Nanobody design against a Streptosporangiales BON domain-containing protein

Target, a BON domain-containing protein from Streptosporangiales: MDIWDPPHYVAARVQRAIAEDERTNELGIKVDIRGDQLFLRGQVCEEDQRERVAEVAAEAAPGLVVHNEVICVAVGEPGEEELL

Starting nanobody (VHH), numbered sequentially along the chain: EVQLVESGGGVVQPGGSLRLSCAASGFTLSSSIMYWYRQAAGIERELIAYILITGGTGYVDSVKGRFTISRDNSENTMYLQMNSLRAEDTGLYYCARLPRGYYSVFPSPSVIDHWGQGTLVTVSS

The predicted pose of the binder on its target:
């Protein structure tokens, strides 16, 4: 059975997949679909998260090409005073 | 300079096995989604398998259960283990990479930015 997925349904499916993945949940990623392309925007703390978000999106929307515009921003280092 | 070099092709009997290699240079292989495509005479290149940056894999139905894609990050090399080979598996086999920042599990060949030269697999009795 071939099912035609409208863009808003695809965007919701992608957002759900990102929210359900244990490495990408809670990241606040925005999904924007334009034609056969999908754009991801947002900020993450680690490069592994950045890569995983894009792969989760690609698997959830196999007919689209995902452009990963998520940026990786470093979180400040813990102070050394927190160690004994 | 990005380069992809396939090897391991050859002539094999139906039911036989081959292991193809794709040696990458100029980039870290595990930083991109990598693919195997094949091209039979008179036919467009077709995707057969992919391996994600995070290690997940996928296959088209015609090779599922017979072919296994893998990689060795310490050797910067991707592999395709082909078992139970059939005559219709005859063709040129290419490894391929998407441009940086692009992700797709079924990319059209037109979006691939780097191809190897291909390695020939001939399955004949």

All structures and binding outcomes here are computed predictions, not measurements.

1. Scoring of Tyr103→Val against the target places its predicted binding far below the baseline, the starting nanobody. Tyr103, in CDR3, hydrogen-bonds to target Glu51, rests against Ala54, Glu55, Val66 and Asn68, and pairs backbone to backbone with Val66. With valine, the nanobody has no reliable placement. The short side chain probably cannot span the target's helix and strand as the ring does.

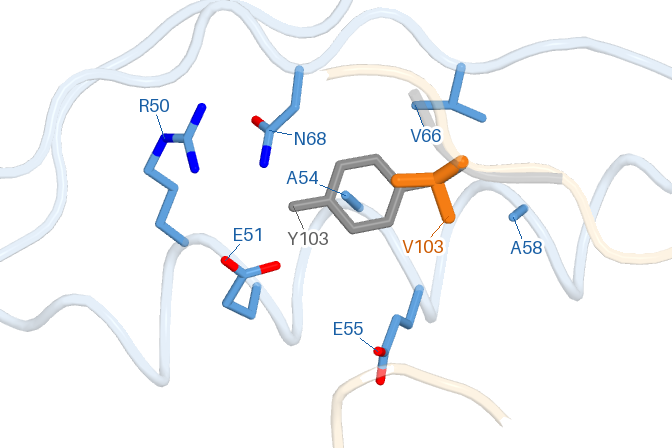
Tyr103→Val, with the old side chain in gray, the new one in orange and target residues, including Glu51, Glu55 and Val66, in blue. Each close-up shows one of several predicted models, with close polar atoms joined by dashes; the text goes by what most predictions agree on, which may be fewer bonds.

2. With Ser104→Pro, the binder is predicted to bind much less readily. Ser104 of CDR3 lies against target Val65, whereas the variant finds no convincing pose. Proline restricts the backbone and removes its amide hydrogen, which may distort the loop beside the pairing of binder Tyr103 with the target strand.

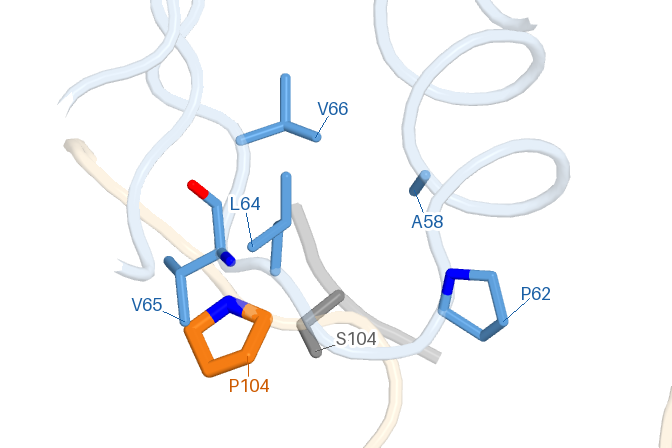
Ser104→Pro laid onto the earlier design's pose, near target Leu64, Val65 and Val66.

3. Relative to the baseline, Leu52→Arg + Tyr102→Phe is expected to bind far worse. Leu52 in CDR2 sits against target Glu55 and Glu59, and Tyr102 in CDR3 against target Val65 and His67. Arginine might seem a natural partner for the glutamates, but the modelled complex is too uncertain to show new contacts, and the effects of the two mutations cannot be separated.

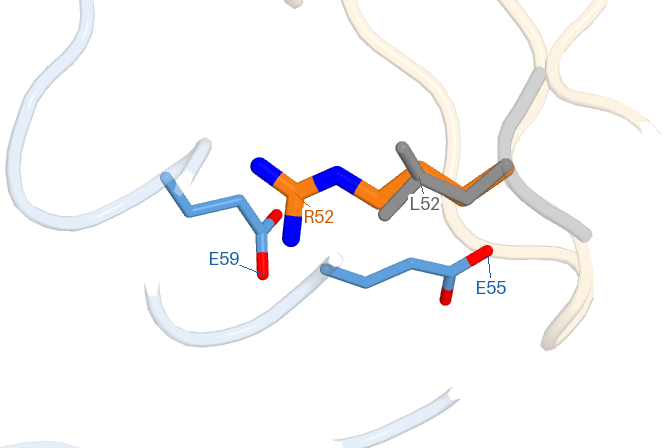
Leu52→Arg superimposed on the earlier design's pose, with target Glu55 and Glu59.

4. The Tyr50→Arg + Ile53→Arg variant, modelled with the target, is seemingly a much weaker binder. In the baseline CDR2, Tyr50 only grazes target Glu59, while Ile53 leans on target Glu51 and hydrogen-bonds through its backbone to Glu55. The variant has no dependable pose, which suggests that adding positive charge opposite this acidic helix cannot replace the existing fit.

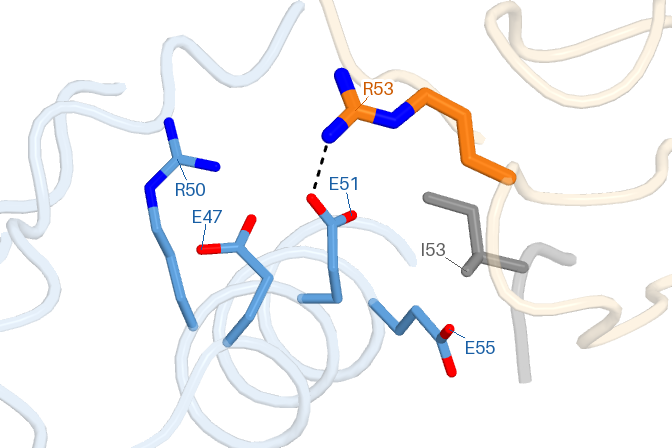
Ile53→Arg with target Glu47, Arg50, Glu51 and Glu55.

5. The interface after Tyr102→His + Tyr103→Phe is predicted to be far less stable. Binder Tyr102 covers target Val65 and His67, and binder Tyr103 hydrogen-bonds to target Glu51. Histidine is a smaller, polar ring, and phenylalanine lacks the hydroxyl for that bond. Either change could contribute, but the variant settles into no clear arrangement that would tell them apart.

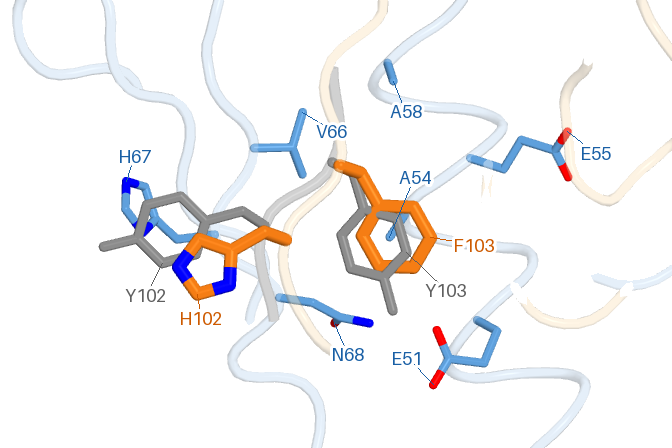
Tyr102→His + Tyr103→Phe with target residues including Glu51, Val66, His67 and Asn68.

6. Scoring of Tyr102→Leu puts its predicted binding above the baseline. Leucine contacts the same target strand residues as tyrosine, Val65 and His67, so the contacts alone do not explain the gain. A smaller aliphatic side chain may simply sit more comfortably against the valine. Leu102 is carried forward in the new baseline.

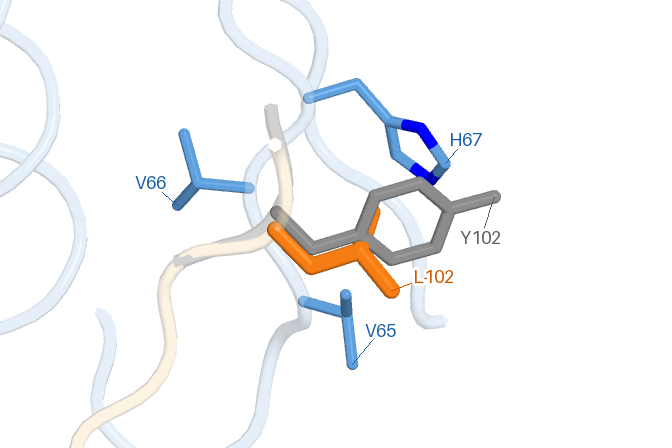
Tyr102→Leu beside target Val65, Val66 and His67.

7. Carrying Thr54→Val + Ser104→Arg, the binder is expected to engage the target much less readily. Thr54 in CDR2 nestles against target Glu55 and hydrogen-bonds to it through both backbone and side chain. In this baseline, binder Ser104 bonds to the backbone of target Leu64. The variant cannot be placed with confidence. Valine removes a hydroxyl and arginine adds considerable bulk, and either could be responsible.

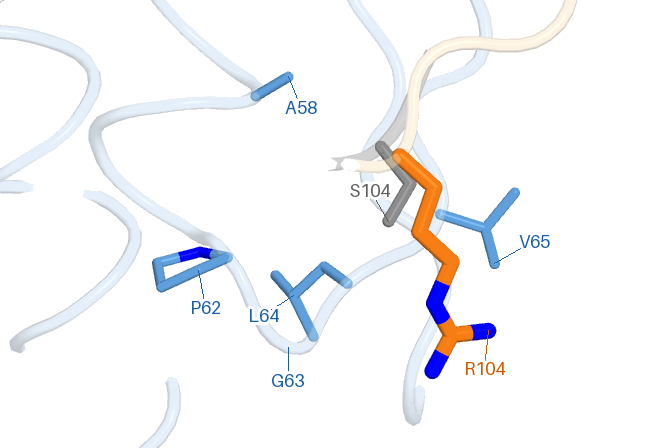
Ser104→Arg among target Ala58, Pro62, Gly63, Leu64 and Val65.

8. Compared with the baseline, Leu52→Lys + Leu102→Tyr is predicted to bind far worse. Binder Leu52 contacts target Glu55 and Glu59, and binder Leu102 contacts target Val65 and His67, but the variant yields no trustworthy pose. Restoring Tyr102 undoes the earlier gain and leaves Lys52 as the only difference from the starting nanobody. Since that design has a defined interface, lysine probably does harm of its own.

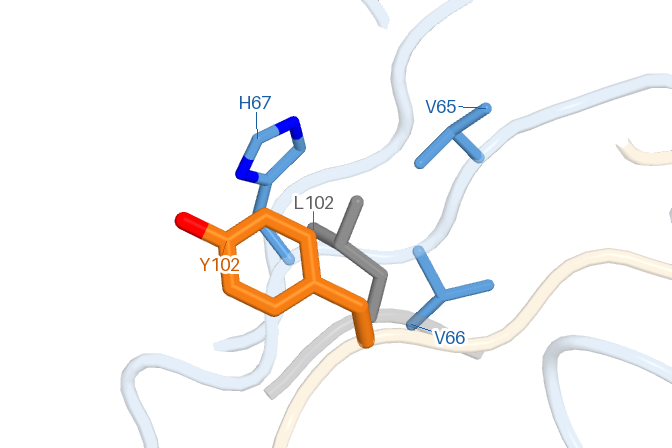
Leu102→Tyr beside target Val65, Val66 and His67.

9. Modelled in the complex, the Ile53→Pro variant appears to be a weaker binder. The backbone hydrogen bond from binder Ile53 to target Glu55 disappears, and proline only brushes Glu51 and Glu55. Proline has no amide hydrogen to donate to a carboxylate, which likely accounts for the decline.

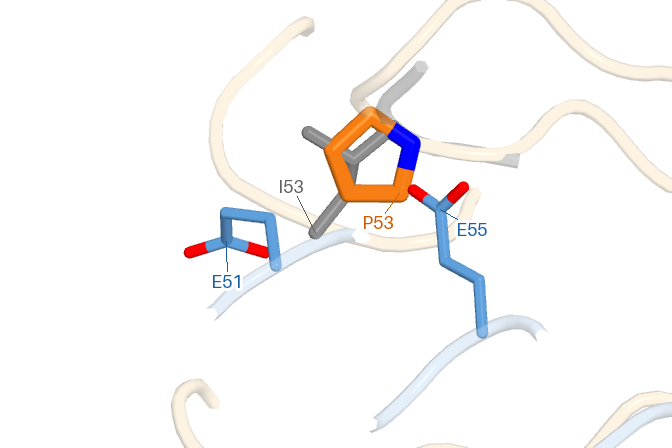
Ile53→Pro with target Glu51 and Glu55.

10. The modelled interface after Tyr103→Phe is plausibly less stable. Phenylalanine keeps the contacts with target Ala54, Glu55, Val66 and Asn68, along with the backbone pairing, but loses both the hydrogen bond and the packing with Glu51. Binder Phe106 also loses its hold on target Pro62. The ring seems sufficient to preserve a pose, while the hydroxyl adds a useful tie to the helix.

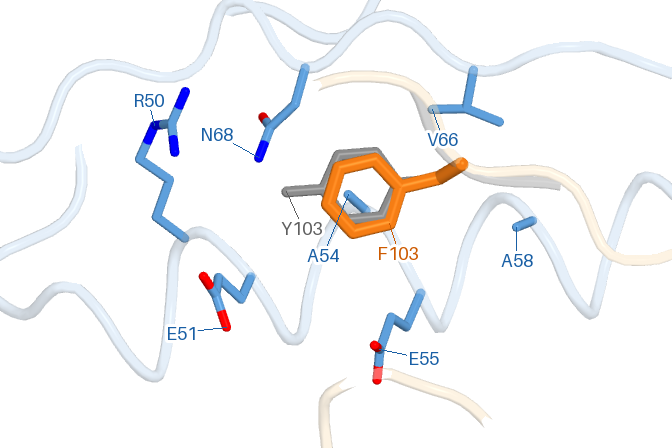
Tyr103→Phe with target residues including Glu51, Ala54, Glu55, Val66 and Asn68.

11. Scoring of Tyr103→Val + Phe106→Trp leaves its predicted binding far below the baseline. Before the change, binder Tyr103 bridges the target's helix and strand, and Phe106 in CDR3 rests on target Pro62. Afterwards, no credible pose emerges. Val103 alone is very damaging in variant 1 and could explain this result, so little can be concluded about tryptophan.

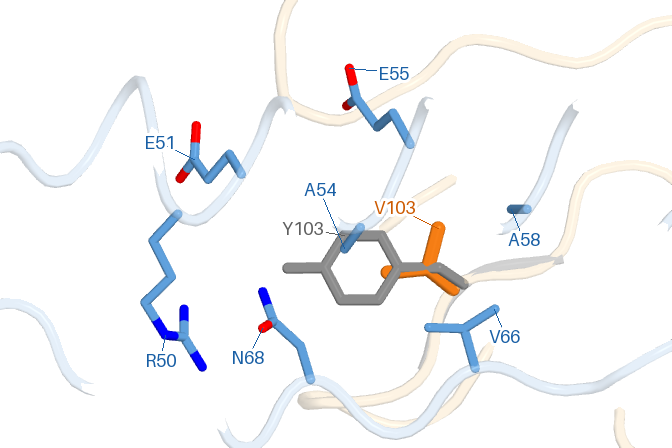
Tyr103→Val with target residues including Glu51, Ala54, Glu55 and Val66.

12. With Val105→Tyr, the nanobody is predicted to bind far less readily. Val105 in CDR3 fits against target Ala58, Glu59 and Pro62, where the helix gives way to a loop. The variant's position on the target is unresolved. A site that suits a compact hydrophobic side chain probably has too little room for a phenol ring.

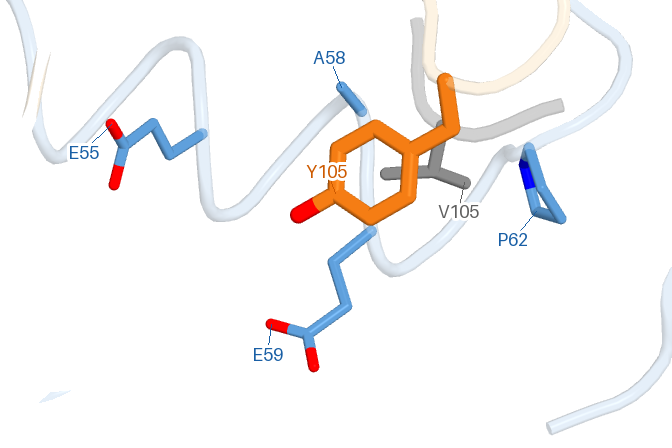
Val105→Tyr near target Glu55, Ala58, Glu59 and Pro62.

13. Relative to the baseline, Ser104→Asn is expected to bind much worse. Serine's hydrogen bond to the backbone of target Leu64 gives way to glancing contacts with Ala58, Pro62, Leu64 and Val65. Together with the proline and arginine variants, this suggests that binder position 104 needs a small residue that leaves the backbone unconstrained. Polarity alone does not appear to be enough.

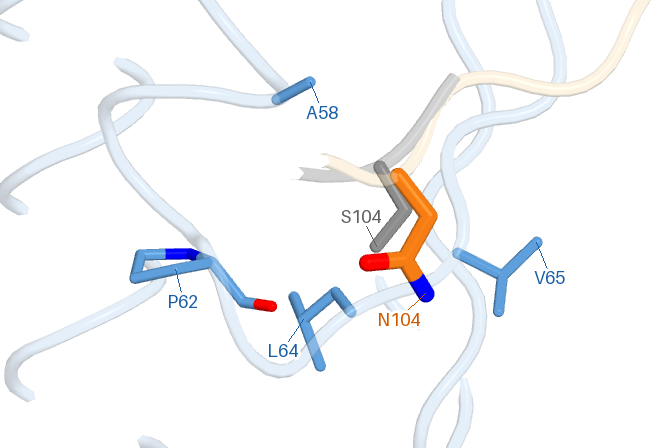
Ser104→Asn among target Ala58, Pro62, Leu64 and Val65.

14. The Leu102→Ile variant is modelled as a weaker binder. Leucine reaches both target Val65 and His67, whereas isoleucine keeps only His67. The two side chains are equal in size and similarly hydrophobic, so shape is the likely cause: branching closer to the backbone may prevent isoleucine from covering both residues.

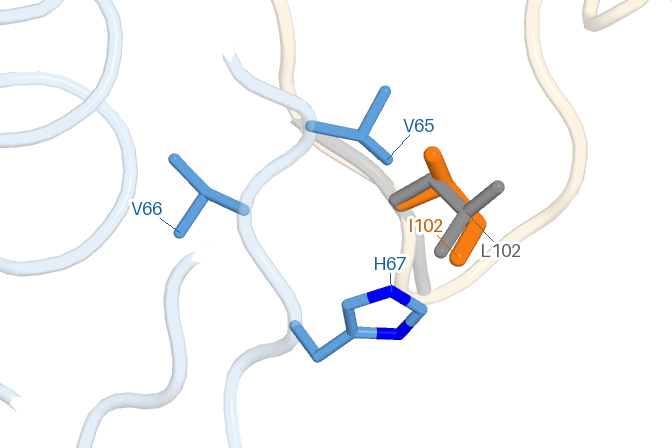
Leu102→Ile beside target Val65, Val66 and His67.

15. The interface after Leu52→Phe + Phe106→Asn is predicted to be more stable. Binder Phe52 lies against target Glu55 and Glu59, as leucine does. Binder Asn106 only skims target Pro62, and the hydrogen bond from binder Ser104 to target Leu64 is lost. These contacts offer no clear reason for the gain, and this variant alone cannot assign it to either mutation. Both enter the baseline.

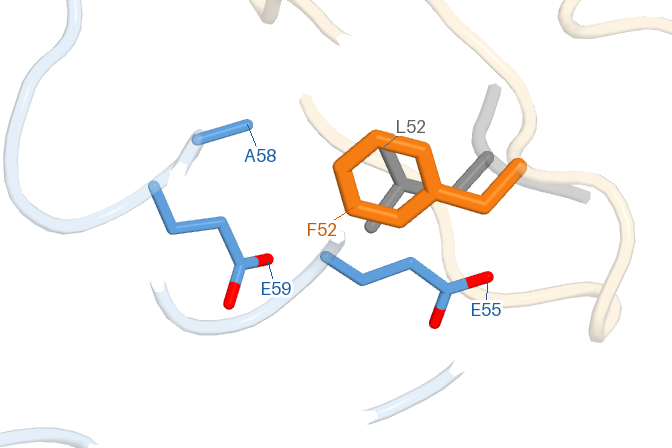
Leu52→Phe with target Glu55, Ala58 and Glu59.

16. Scoring of Gly56→Ser places its predicted binding about level with the baseline. Gly56 in CDR2 has no consistent contact with the target, and serine adds only faint ones with target Arg52, Glu55 and Glu59. Meanwhile, packing is lost between binder Ile53 and target Glu51, and between binder Tyr103 and target Glu55. With no apparent net benefit, the baseline keeps glycine.

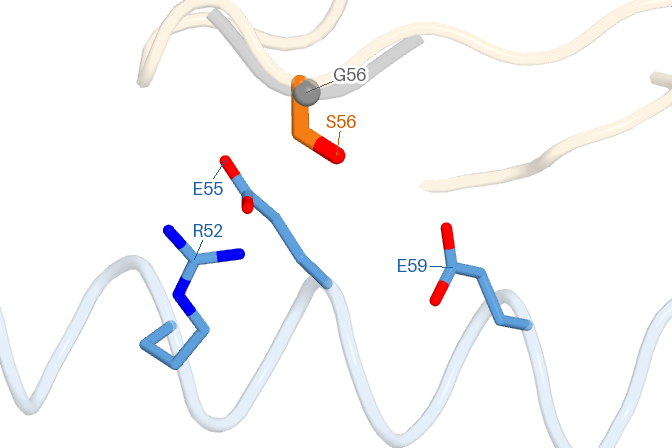
Gly56→Ser near target Arg52, Glu55 and Glu59.

17. With Phe52→Leu, the binder is expected to bind about as before. Leucine retains the contact with target Glu55 but not the one with Glu59. This reversal leaves Asn106 in place at little apparent cost, so the gain in variant 15 may owe more to Phe106→Asn than to the ring at position 52. Phe52 stays in the baseline.

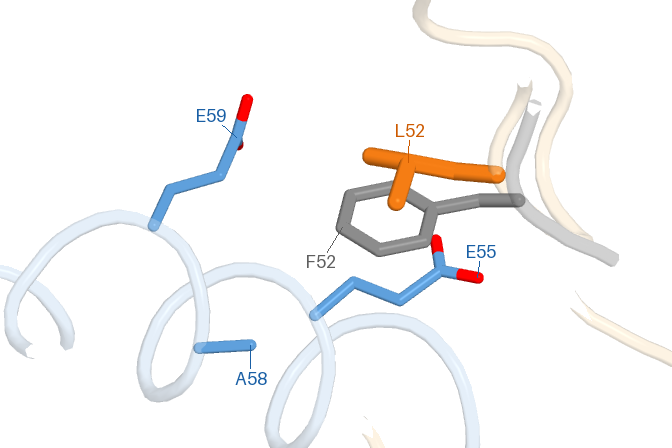
Phe52→Leu with target Glu55, Ala58 and Glu59.

18. Relative to the baseline, Val111→Leu is predicted to bind better. Val111 in CDR3 makes no persistent contact, whereas leucine reaches target Val65, which binder Leu102 also touches. The extra carbon probably extends the hydrophobic cover over this strand residue. Leu111 is kept.

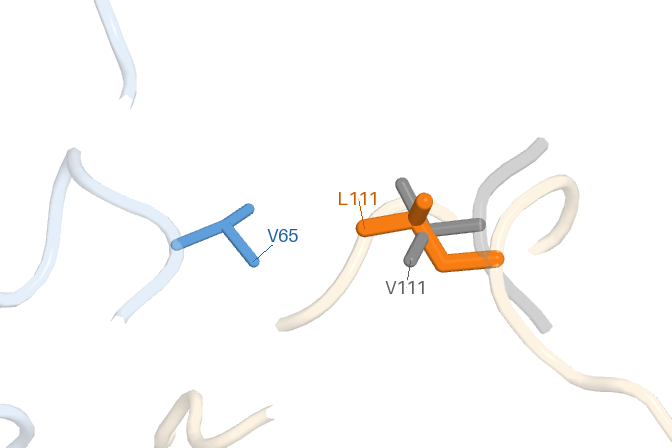
Val111→Leu beside target Val65.

The best design overall is variant 18, which carries Leu52→Phe + Tyr102→Leu + Phe106→Asn + Val111→Leu. It is predicted to bind far better than the starting nanobody, and its interface is modelled with confidence.

Final sequence: EVQLVESGGGVVQPGGSLRLSCAASGFTLSSSIMYWYRQAAGIERELIAYIFITGGTGYVDSVKGRFTISRDNSENTMYLQMNSLRAEDTGLYYCARLPRGLYSVNPSPSLIDHWGQGTLVTVSS

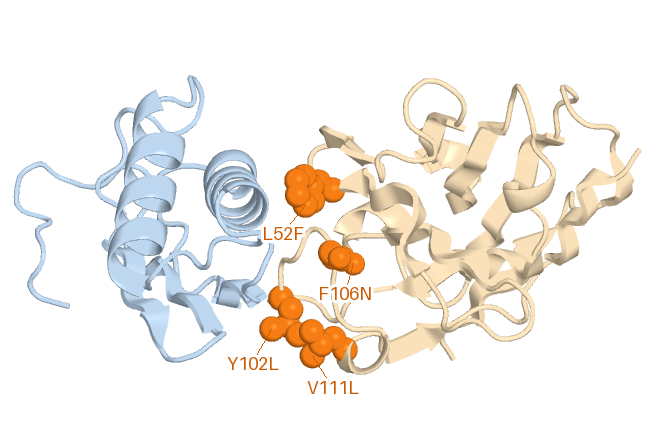
The whole final complex, with the target in pale blue, the binder in pale orange and the side chains that differ from the start as orange spheres.

The predictions favor a binder that holds both the target's acidic helix and the neighboring strand. Binder Tyr103 links the two and appears to need its ring as well as its hydroxyl. In the final model it hydrogen-bonds to target Glu51 and Asn68, while the backbones of binder Gly101 and Tyr103 pair with target Asn68 and Val66, respectively. Along the strand, leucine is favored at binder positions 102 and 111, both covering target Val65 and the former also reaching His67. The small Ser104 and compact Val105 of the binder are preferred to every replacement tried.

On the helix, the favored CDR2 grips target Glu55 through the backbones of Ile53 and Thr54 and the hydroxyl of Thr54, and binder Tyr50 hydrogen-bonds to target Glu59 in the final model. Binder position 52 takes a hydrophobic side chain, with leucine and phenylalanine about equal, while position 106 needs no aromatic ring.

The predictions disfavor proline at binder positions 53 and 104, larger residues at 104 and 105, isoleucine at 102, and valine or phenylalanine at 103. Despite the target's glutamates, every variant that introduces arginine or lysine is predicted to bind far worse, although each carries a second mutation. Close fit and preserved hydrogen bonds appear to count for more here than added positive charge.